Binder design against primosomal replication protein N

The target was primosomal replication protein N from Alcaligenaceae.

Target sequence: MFVNQVQLQARLLEVKPLRHTPAGLPALDLVLQHQSEIIEASHPRMIELIIHARILGETAMVMSGVALGSEVRVKGFLAQARKNSGRVILHIQSVQFPSNAVAMVHSTV

Starting minibinder sequence: MKELLITVSKDGVKRRARVPYSSSQLAVFKAVALLAMALGELPHEKVSDYRRATEELLETGKPQTLDGVEISVRVVEAGEPDDDQ

This is the structural model for those sequences.
Amino acid sequence: MFVNQVQLQARLLEVKPLRHTPAGLPALDLVLQHQSEIIEASHPRMIELIIHARILGETAMVMSGVALGSEVRVKGFLAQARKNSGRVILHIQSVQFPSNAVAMVHSTV
Amino acid sequence: MKELLITVSKDGVKRRARVPYSSSQLAVFKAVALLAMALGELPHEKVSDYRRATEELLETGKPQTLDGVEISVRVVEAGEPDDDQ
């Protein structure tokens, strides 16, 4: 069976209001902005990507209050937005805040 | 004015947040989950474990541990420094 796994570090460009599916599951729609430099065929290439993403369940409730511009590292899978749609969205299955996002909390070592 | 000082720790690293003393269990759970995300990856399937651990934390007052992460809470006054000074 084919693999469908994506890892992406990005900023929250847009966070739509928390909604619920017909089954009552919390759902959060996001827009992520990614920038990076990739070496391709021995040459640097700047990558800019804006991608739509979705979180379902309790993670959606948790993420609904996160400030725009926050940096996240996410893992998930790609799927069409609708059956037979040309648009792809990232379905997020895990979230991490990189260490420089600790302005939200105090840190002690 | 009273606050809840929430501490989440993993591998000797601690993260803290303050929420109003009157915060709901849901608000405390969200703070715990966000702090856990700052300490490492939080998979979707583990989030409900943090919600249940938060419920137990608030019911008993005793620290809770899951997957090497410890969560605890203390009542403080607004403006009171953290104990780790």
């Amino acid at each position: 069976m084919f693999v469908n796994q994506v890892q992406l570090q990005a900023r929250l460009l847009e966070v739509k209001p928390l909604r619920h599916t017909p089954a009552g599951l919390p759902a959060l729609d996001l827009v992520l902005q990614h920038q990076s430099e990739i070496i391709e065929a021995s040459h640097p290439r700047m990558i800019e990507l804006i991608i739509h993403a979705r979180i379902l369940g309790e993670t959606a409730m948790v993420m609904s209050g996160v400030a725009l511009g926050s940096e996240v590292r996410v893992k998930g899978f790609l799927a069409q937005a609708r059956k037979n749609s040309g648009r792809v969205i990232l379905h997020i299955q895990s979230v991490q805040f990189p260490s420089n996002a600790v302005a939200m909390v105090h840190s002690t070592v | 004015m009273k606050e809840l000082l929430i501490t989440v720790s993993k591998d000797g690293v601690k993260r803290r947040a303050r929420v109003p003393y009157s915060s709901s269990q849901l608000a405390v759970f969200k703070a715990v989950a966000l702090l856990a995300m700052a300490l490492g990856e939080l998979p979707h399937e583990k989030v409900s474990d943090y919600r249940r651990a938060t419920e137990e934390l608030l019911e008993t007052g005793k620290p809770q541990t899951l997957d090497g992460v410890e969560i605890s809470v203390r009542v403080v006054e607004a403006g009171e420094p953290d104990d780790d000074q």

All structures and binding effects described here were predicted by computation, and none was measured in an experiment.

Step 1. K14Q+M37F sharply decreased predicted affinity relative to the starting design, which remained the current lead. Binder M37, in helix 1, had lain against target V62, M63, V95 and F97 and shared a backbone hydrogen bond with F97, whereas K14, in binder strand 2, had no consistent contact. The variant could not be placed reliably on the target. A rigid ring may have fitted this hydrophobic patch less well than flexible methionine, although the mutations were not tested separately.

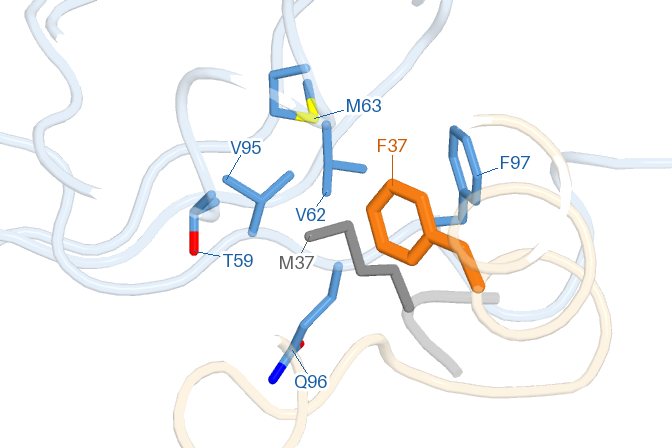
M37F near target V62, M63, V95 and F97, with the old side chain in gray, the new one in orange and target residues in blue. Dashes in these pictures mark polar contacts in a single prediction; the description keeps to bonds found in a majority of the models.

Step 2. With H44R+R51Q, predicted affinity fell steeply, and the pair was dropped. In binder helix 2, H44 had touched target G57 and Q93 and hydrogen-bonded to T59 and the Q93 backbone, while binder R51 had formed a salt bridge with target E58. No dependable binding mode emerged. Glutamine lacked the charge for that bridge, and arginine may have been too long for position 44, so either could have contributed.

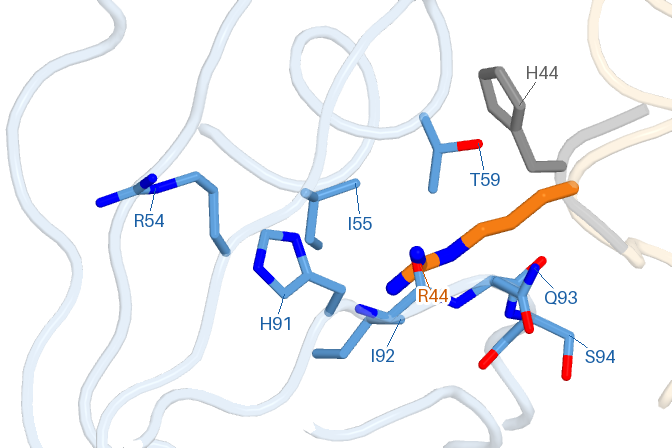
H44R superimposed on the earlier design's pose, near target T59, I92 and Q93.

Step 3. D82E+D84K left predicted affinity essentially unchanged, and the current lead stayed. Both positions lay in the binder's C-terminal loop. Residue 82 traded a glancing contact with target H106 for one with T108, and residue 84 had no stable partner before or after, which probably explained why a charge reversal mattered so little. Binder R15 also lost its contact with target V102 at no evident cost.

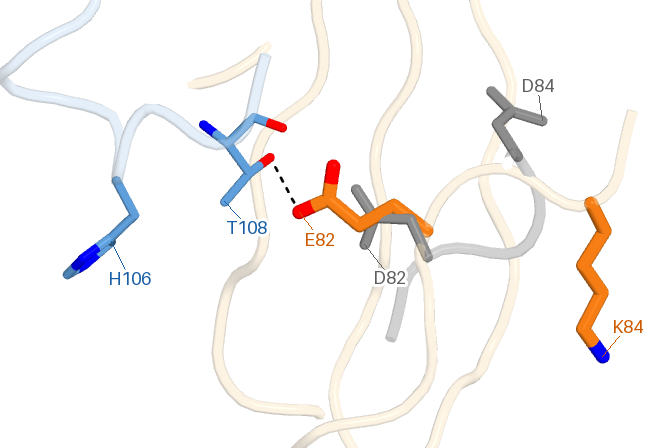
D82E+D84K shown with target H106 and T108.

Step 4. L42P+V47I brought a large decrease in predicted affinity and was discarded. Binder L42, in the loop before helix 2, had made a backbone hydrogen bond with target V95, and V47, within that helix, had rested against target E58. The variant's position on the target was uncertain. Proline, with its restricted backbone and missing amide hydrogen, could have disrupted the pairing, but the added bulk of isoleucine could also have interfered.

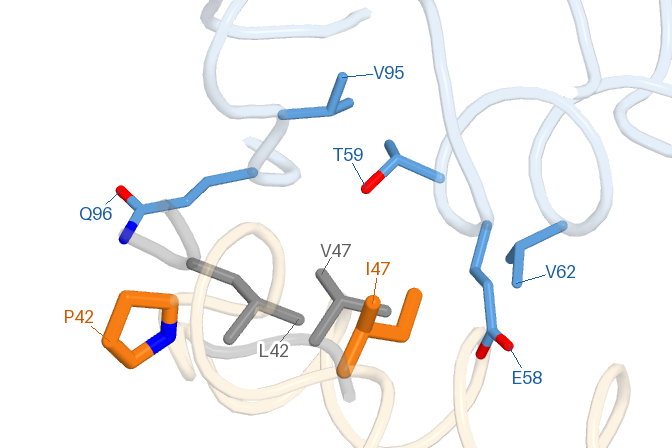
L42P+V47I alongside target E58, T59, V62, V95 and Q96.

Step 5. After R15Q+M37E, predicted affinity was far lower, so the starting design was retained. R15, in binder strand 2, had touched target V102, and binder M37 had occupied the patch around target M63, V95 and F97. No trustworthy complex was obtained. Putting a carboxylate among nonpolar side chains was the likelier problem, since burying a charge without a partner is costly.

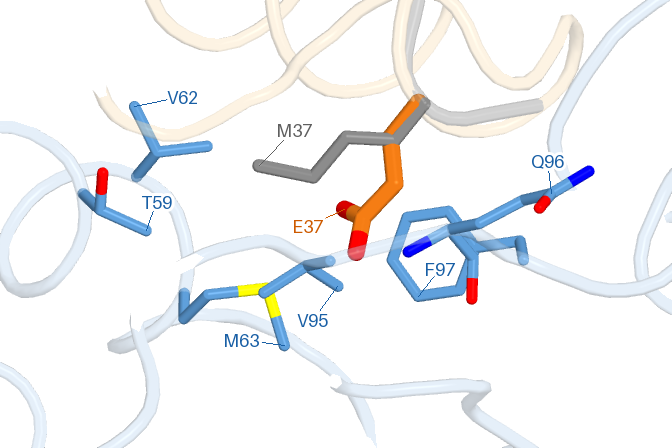
M37E overlaid on the earlier design's pose, among target V62, M63, V95 and F97.

Step 6. F29W+A38R increased predicted affinity, and this variant became the current lead. In binder helix 1, F29 had reached only target V62, whereas the larger W29 spread across E58, M61 and V62. Further along that helix, A38 had only grazed target F97, while R38 lay against it. Binder V47 also gained contact with target T59, and binder R15 lost target V102. Both larger side chains plausibly helped by covering more surface, though their shares could not be separated.

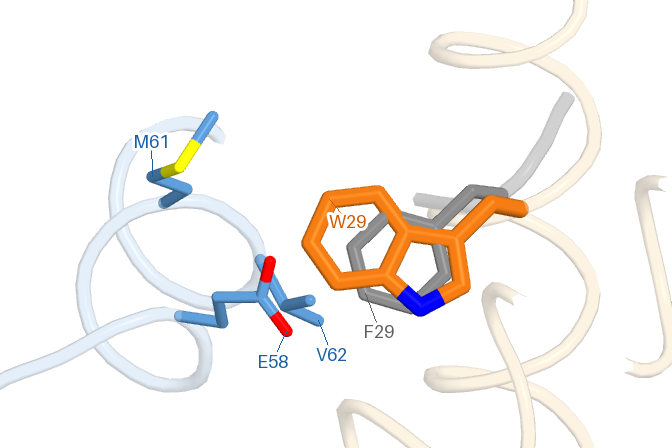
F29W beside target E58, M61 and V62.

Step 7. Adding R15Q+H44Q raised predicted affinity, and both mutations were carried forward. Binder Q44 kept the hydrogen bonds to target T59 and the Q93 backbone, gave up one that H44 had made to the I92 backbone, and added bonds to the backbones of L56 and T59. Binder residue 15 lost a marginal contact with target S99, and binder V47 lost target T59. The rearranged hydrogen bonds were the more plausible source of the gain. The acceptance of R15Q here also pointed toward M37E as the trouble in step 5.

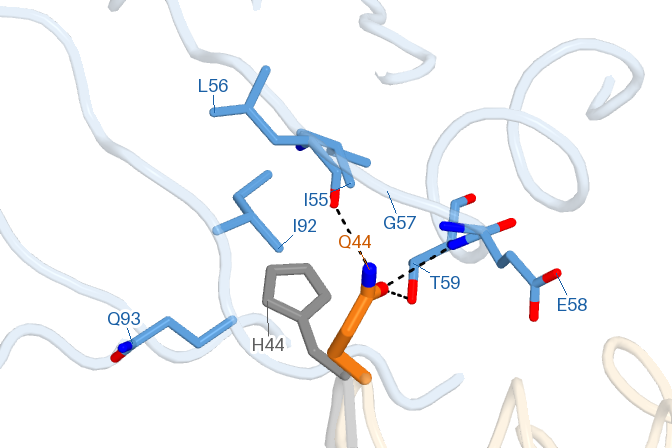
H44Q surrounded by target L56, G57, T59, I92 and Q93.

Step 8. M37L+E41L lowered predicted affinity greatly and was not kept. Binder M37 had contacted target M63, V95 and F97, while E41, in the binder loop, had made a salt bridge with target K75 and a hydrogen bond to S94. The modelled complex was too uncertain to show new contacts. Leucine could make neither polar interaction, and its branched shape may have been a poor substitute for methionine. Which mattered more was unresolved.

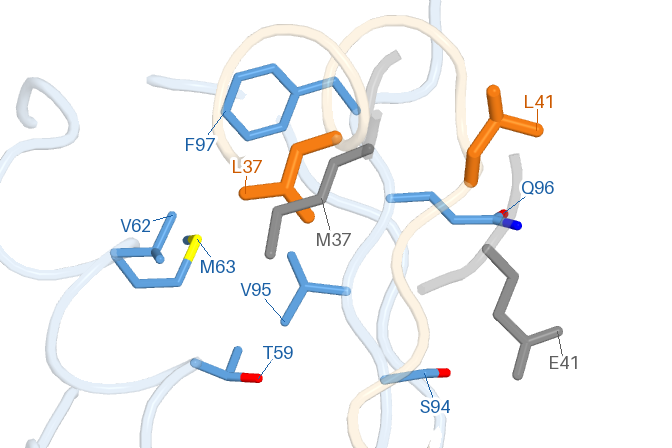
M37L+E41L with target M63, S94, V95, Q96 and F97.

Step 9. For A33R+G40F, the result was a steep decrease in predicted affinity, leaving the current lead in place. Binder A33, in helix 1, had sat against target V62, and G40, in the following loop, had brushed target V95 and Q96. The variant had no well-defined placement. Arginine may have crowded a close contact, or phenylalanine may have hindered a loop shape that glycine allowed.

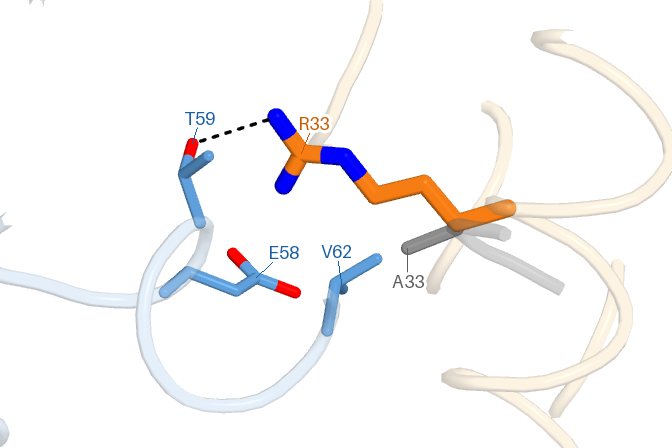
A33R next to target E58, T59 and V62.

Step 10. E41V+V47I cut predicted affinity by a large margin and was set aside. Binder E41 had engaged target K75 and S94, and binder V47 had touched target E58, but no reliable structure showed what replaced those contacts. V47I had now appeared in two large decreases, suggesting little spare room there. Each time, however, it had come with a loop mutation that could have been responsible.

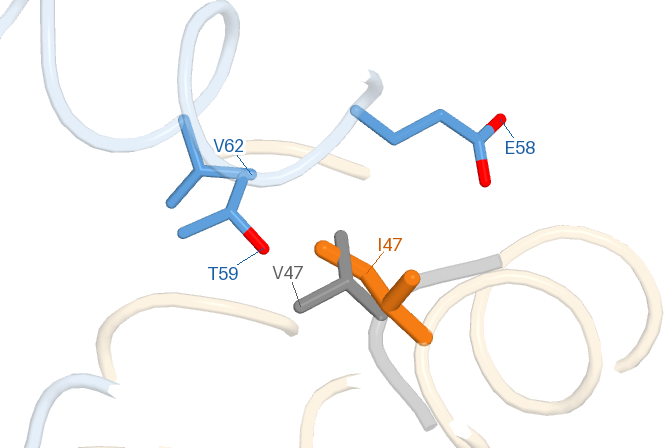
V47I shown with target E58, T59 and V62.

Step 11. With L34P+E41L, predicted affinity dropped far below that of the current lead, which was kept. Binder L34 had bridged target V62 and F97 from within helix 1. No credible binding arrangement was found for the variant. Proline probably both shortened that hydrophobic reach and distorted the helix, although the accompanying replacement of E41 prevented a clean attribution.

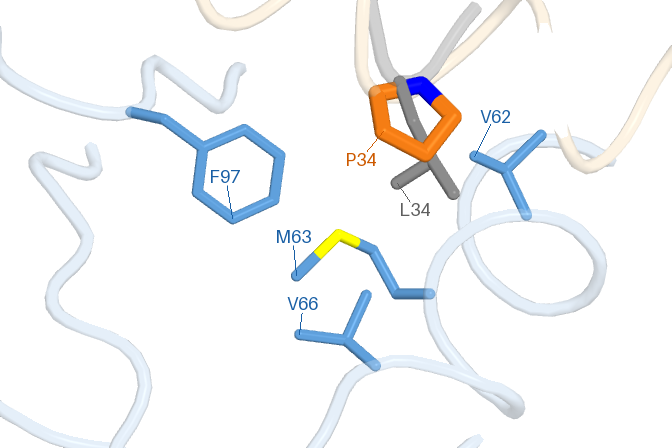
L34P laid over the earlier design's pose, near target V62, M63, V66 and F97.

Step 12. E41V+V47Y decreased predicted affinity severely, and neither mutation was retained. The complex was again too uncertain to interpret. Tyrosine may have been too bulky for the space that binder V47 had filled beside target E58. Because this variant shared E41V with step 10, valine in the loop remained another possible explanation for both results.

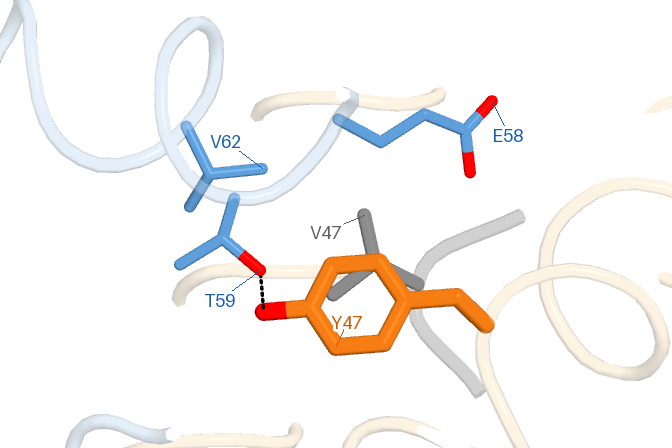
V47Y beside target E58, T59 and V62.

Step 13. E41P+Q44N produced an increase in predicted affinity and gave a new current lead. Binder P41 rested on target Q96, giving up the interactions with K75 and S94. The shorter binder N44 lost the bonds to the target L56 and T59 backbones, but bonded to the I92 backbone and lay against Q93, while keeping bonds to T59 and the Q93 backbone. Proline may have steadied the loop, asparagine may have fitted better, or both. The K75 salt bridge was dispensable here, so its loss alone was an unconvincing explanation for steps 8 and 10 to 12.

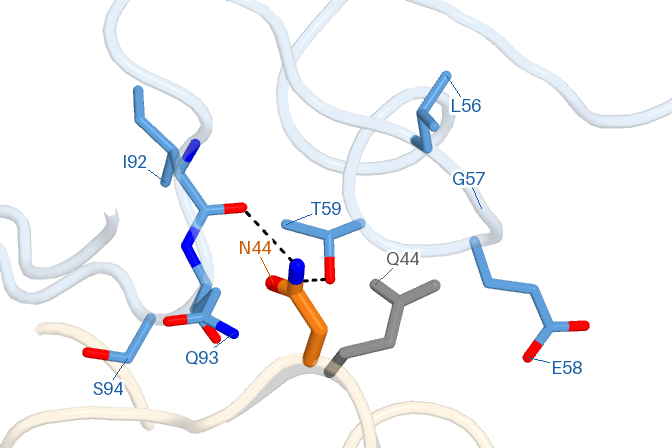
Q44N among target L56, T59, I92 and Q93.

Step 14. Under K30W+N44T, predicted affinity decreased, and the current lead stood. In binder helix 1, K30 had touched target M61 and V62, whereas W30 reached only V62 despite its size. Binder T44 still contacted target T59, I92 and Q93, but it lost the hydrogen bond to the I92 backbone and bonded to T59 through its own backbone. Either the lost M61 contact or the altered hydrogen bonding could have accounted for the decline.

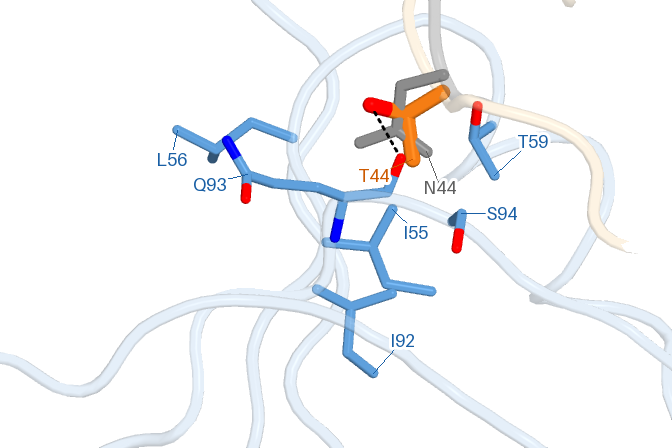
N44T near target T59, I92, Q93 and S94.

Step 15. L35I+R38P led to much lower predicted affinity and was rejected. In binder helix 1, L35 had leaned on target V105, but I35 made no lasting contact. Binder P38 touched target F97 and V102, yet lacked the hydrogen bond that R38 made to the V102 backbone in the current lead. The pair probably loosened the hold on the target's C-terminal loop, and proline may also have strained the helix.

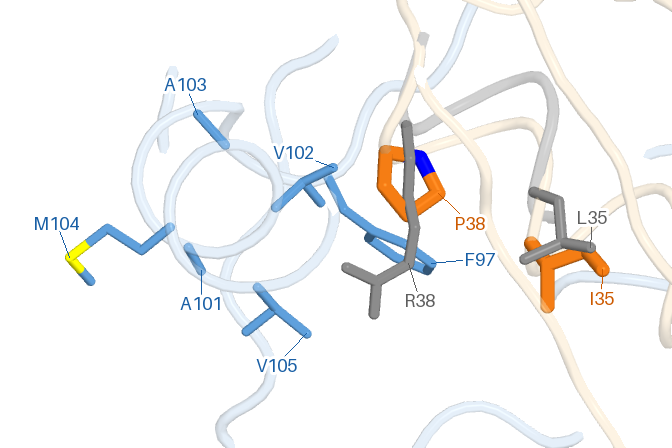
L35I+R38P alongside target F97, V102 and V105.

Step 16. E3L+R51Y reduced predicted affinity, so the current lead was unchanged. Position 3, in binder strand 1, had no consistent target contact with either side chain. In helix 2, Y51 lost the salt bridge that R51 had made with target E58 and found no other partner. A new backbone hydrogen bond from binder S48 to target E58 apparently did not compensate, making the lost charge pair the likelier cause.

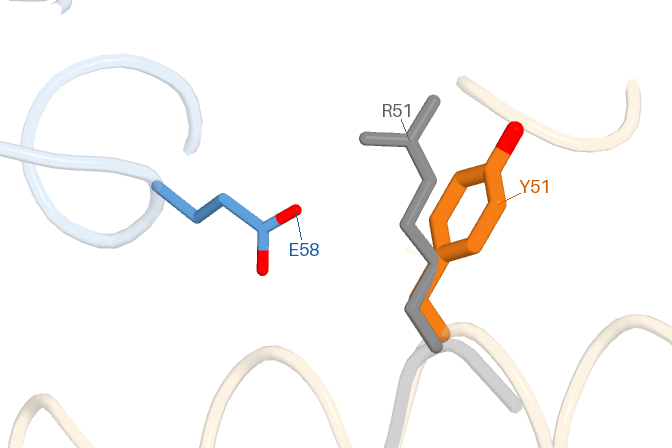
R51Y shown with target E58.

The best design overall came from step 13 and carried R15Q+F29W+A38R+E41P+H44N relative to the start. Its predicted affinity was far higher than that of the starting design, and its interface was modelled with confidence.

Final sequence: MKELLITVSKDGVKQRARVPYSSSQLAVWKAVALLAMRLGPLPNEKVSDYRRATEELLETGKPQTLDGVEISVRVVEAGEPDDDQ

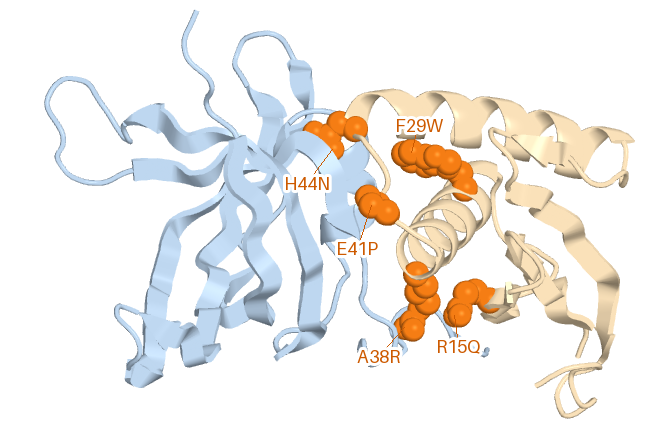
The whole final complex, with the target in pale blue, the binder in pale orange and side chains that differ from the start as orange spheres.

The predictions favored a binder helix covering the target's hydrophobic surface at M61, V62, M63, V95, F97 and V105. On the binder, that meant a broad aromatic at 29, a small residue at 33, leucines at 34 and 35, and flexible methionine at 37. Long side chains at binder 30 and 38 completed this face, with lysine against target M61 and V62, and arginine reaching F97 and the V102 backbone.

Beside that patch, they favored backbone hydrogen bonds from binder 37, 42 and 44 to target F97, V95 and Q93, respectively. Binder position 44 suited an amide side chain bonding to target T59, best as asparagine alongside proline at 41. Target E58 was best met by a compact valine at binder 47 and a positively charged arginine at 51.

The predictions argued against replacing binder M37, enlarging 33, 40 or 47, removing the charge at 51, or placing proline at 34, 38 or 42. Every step paired two mutations, so these single-position preferences remained inferences.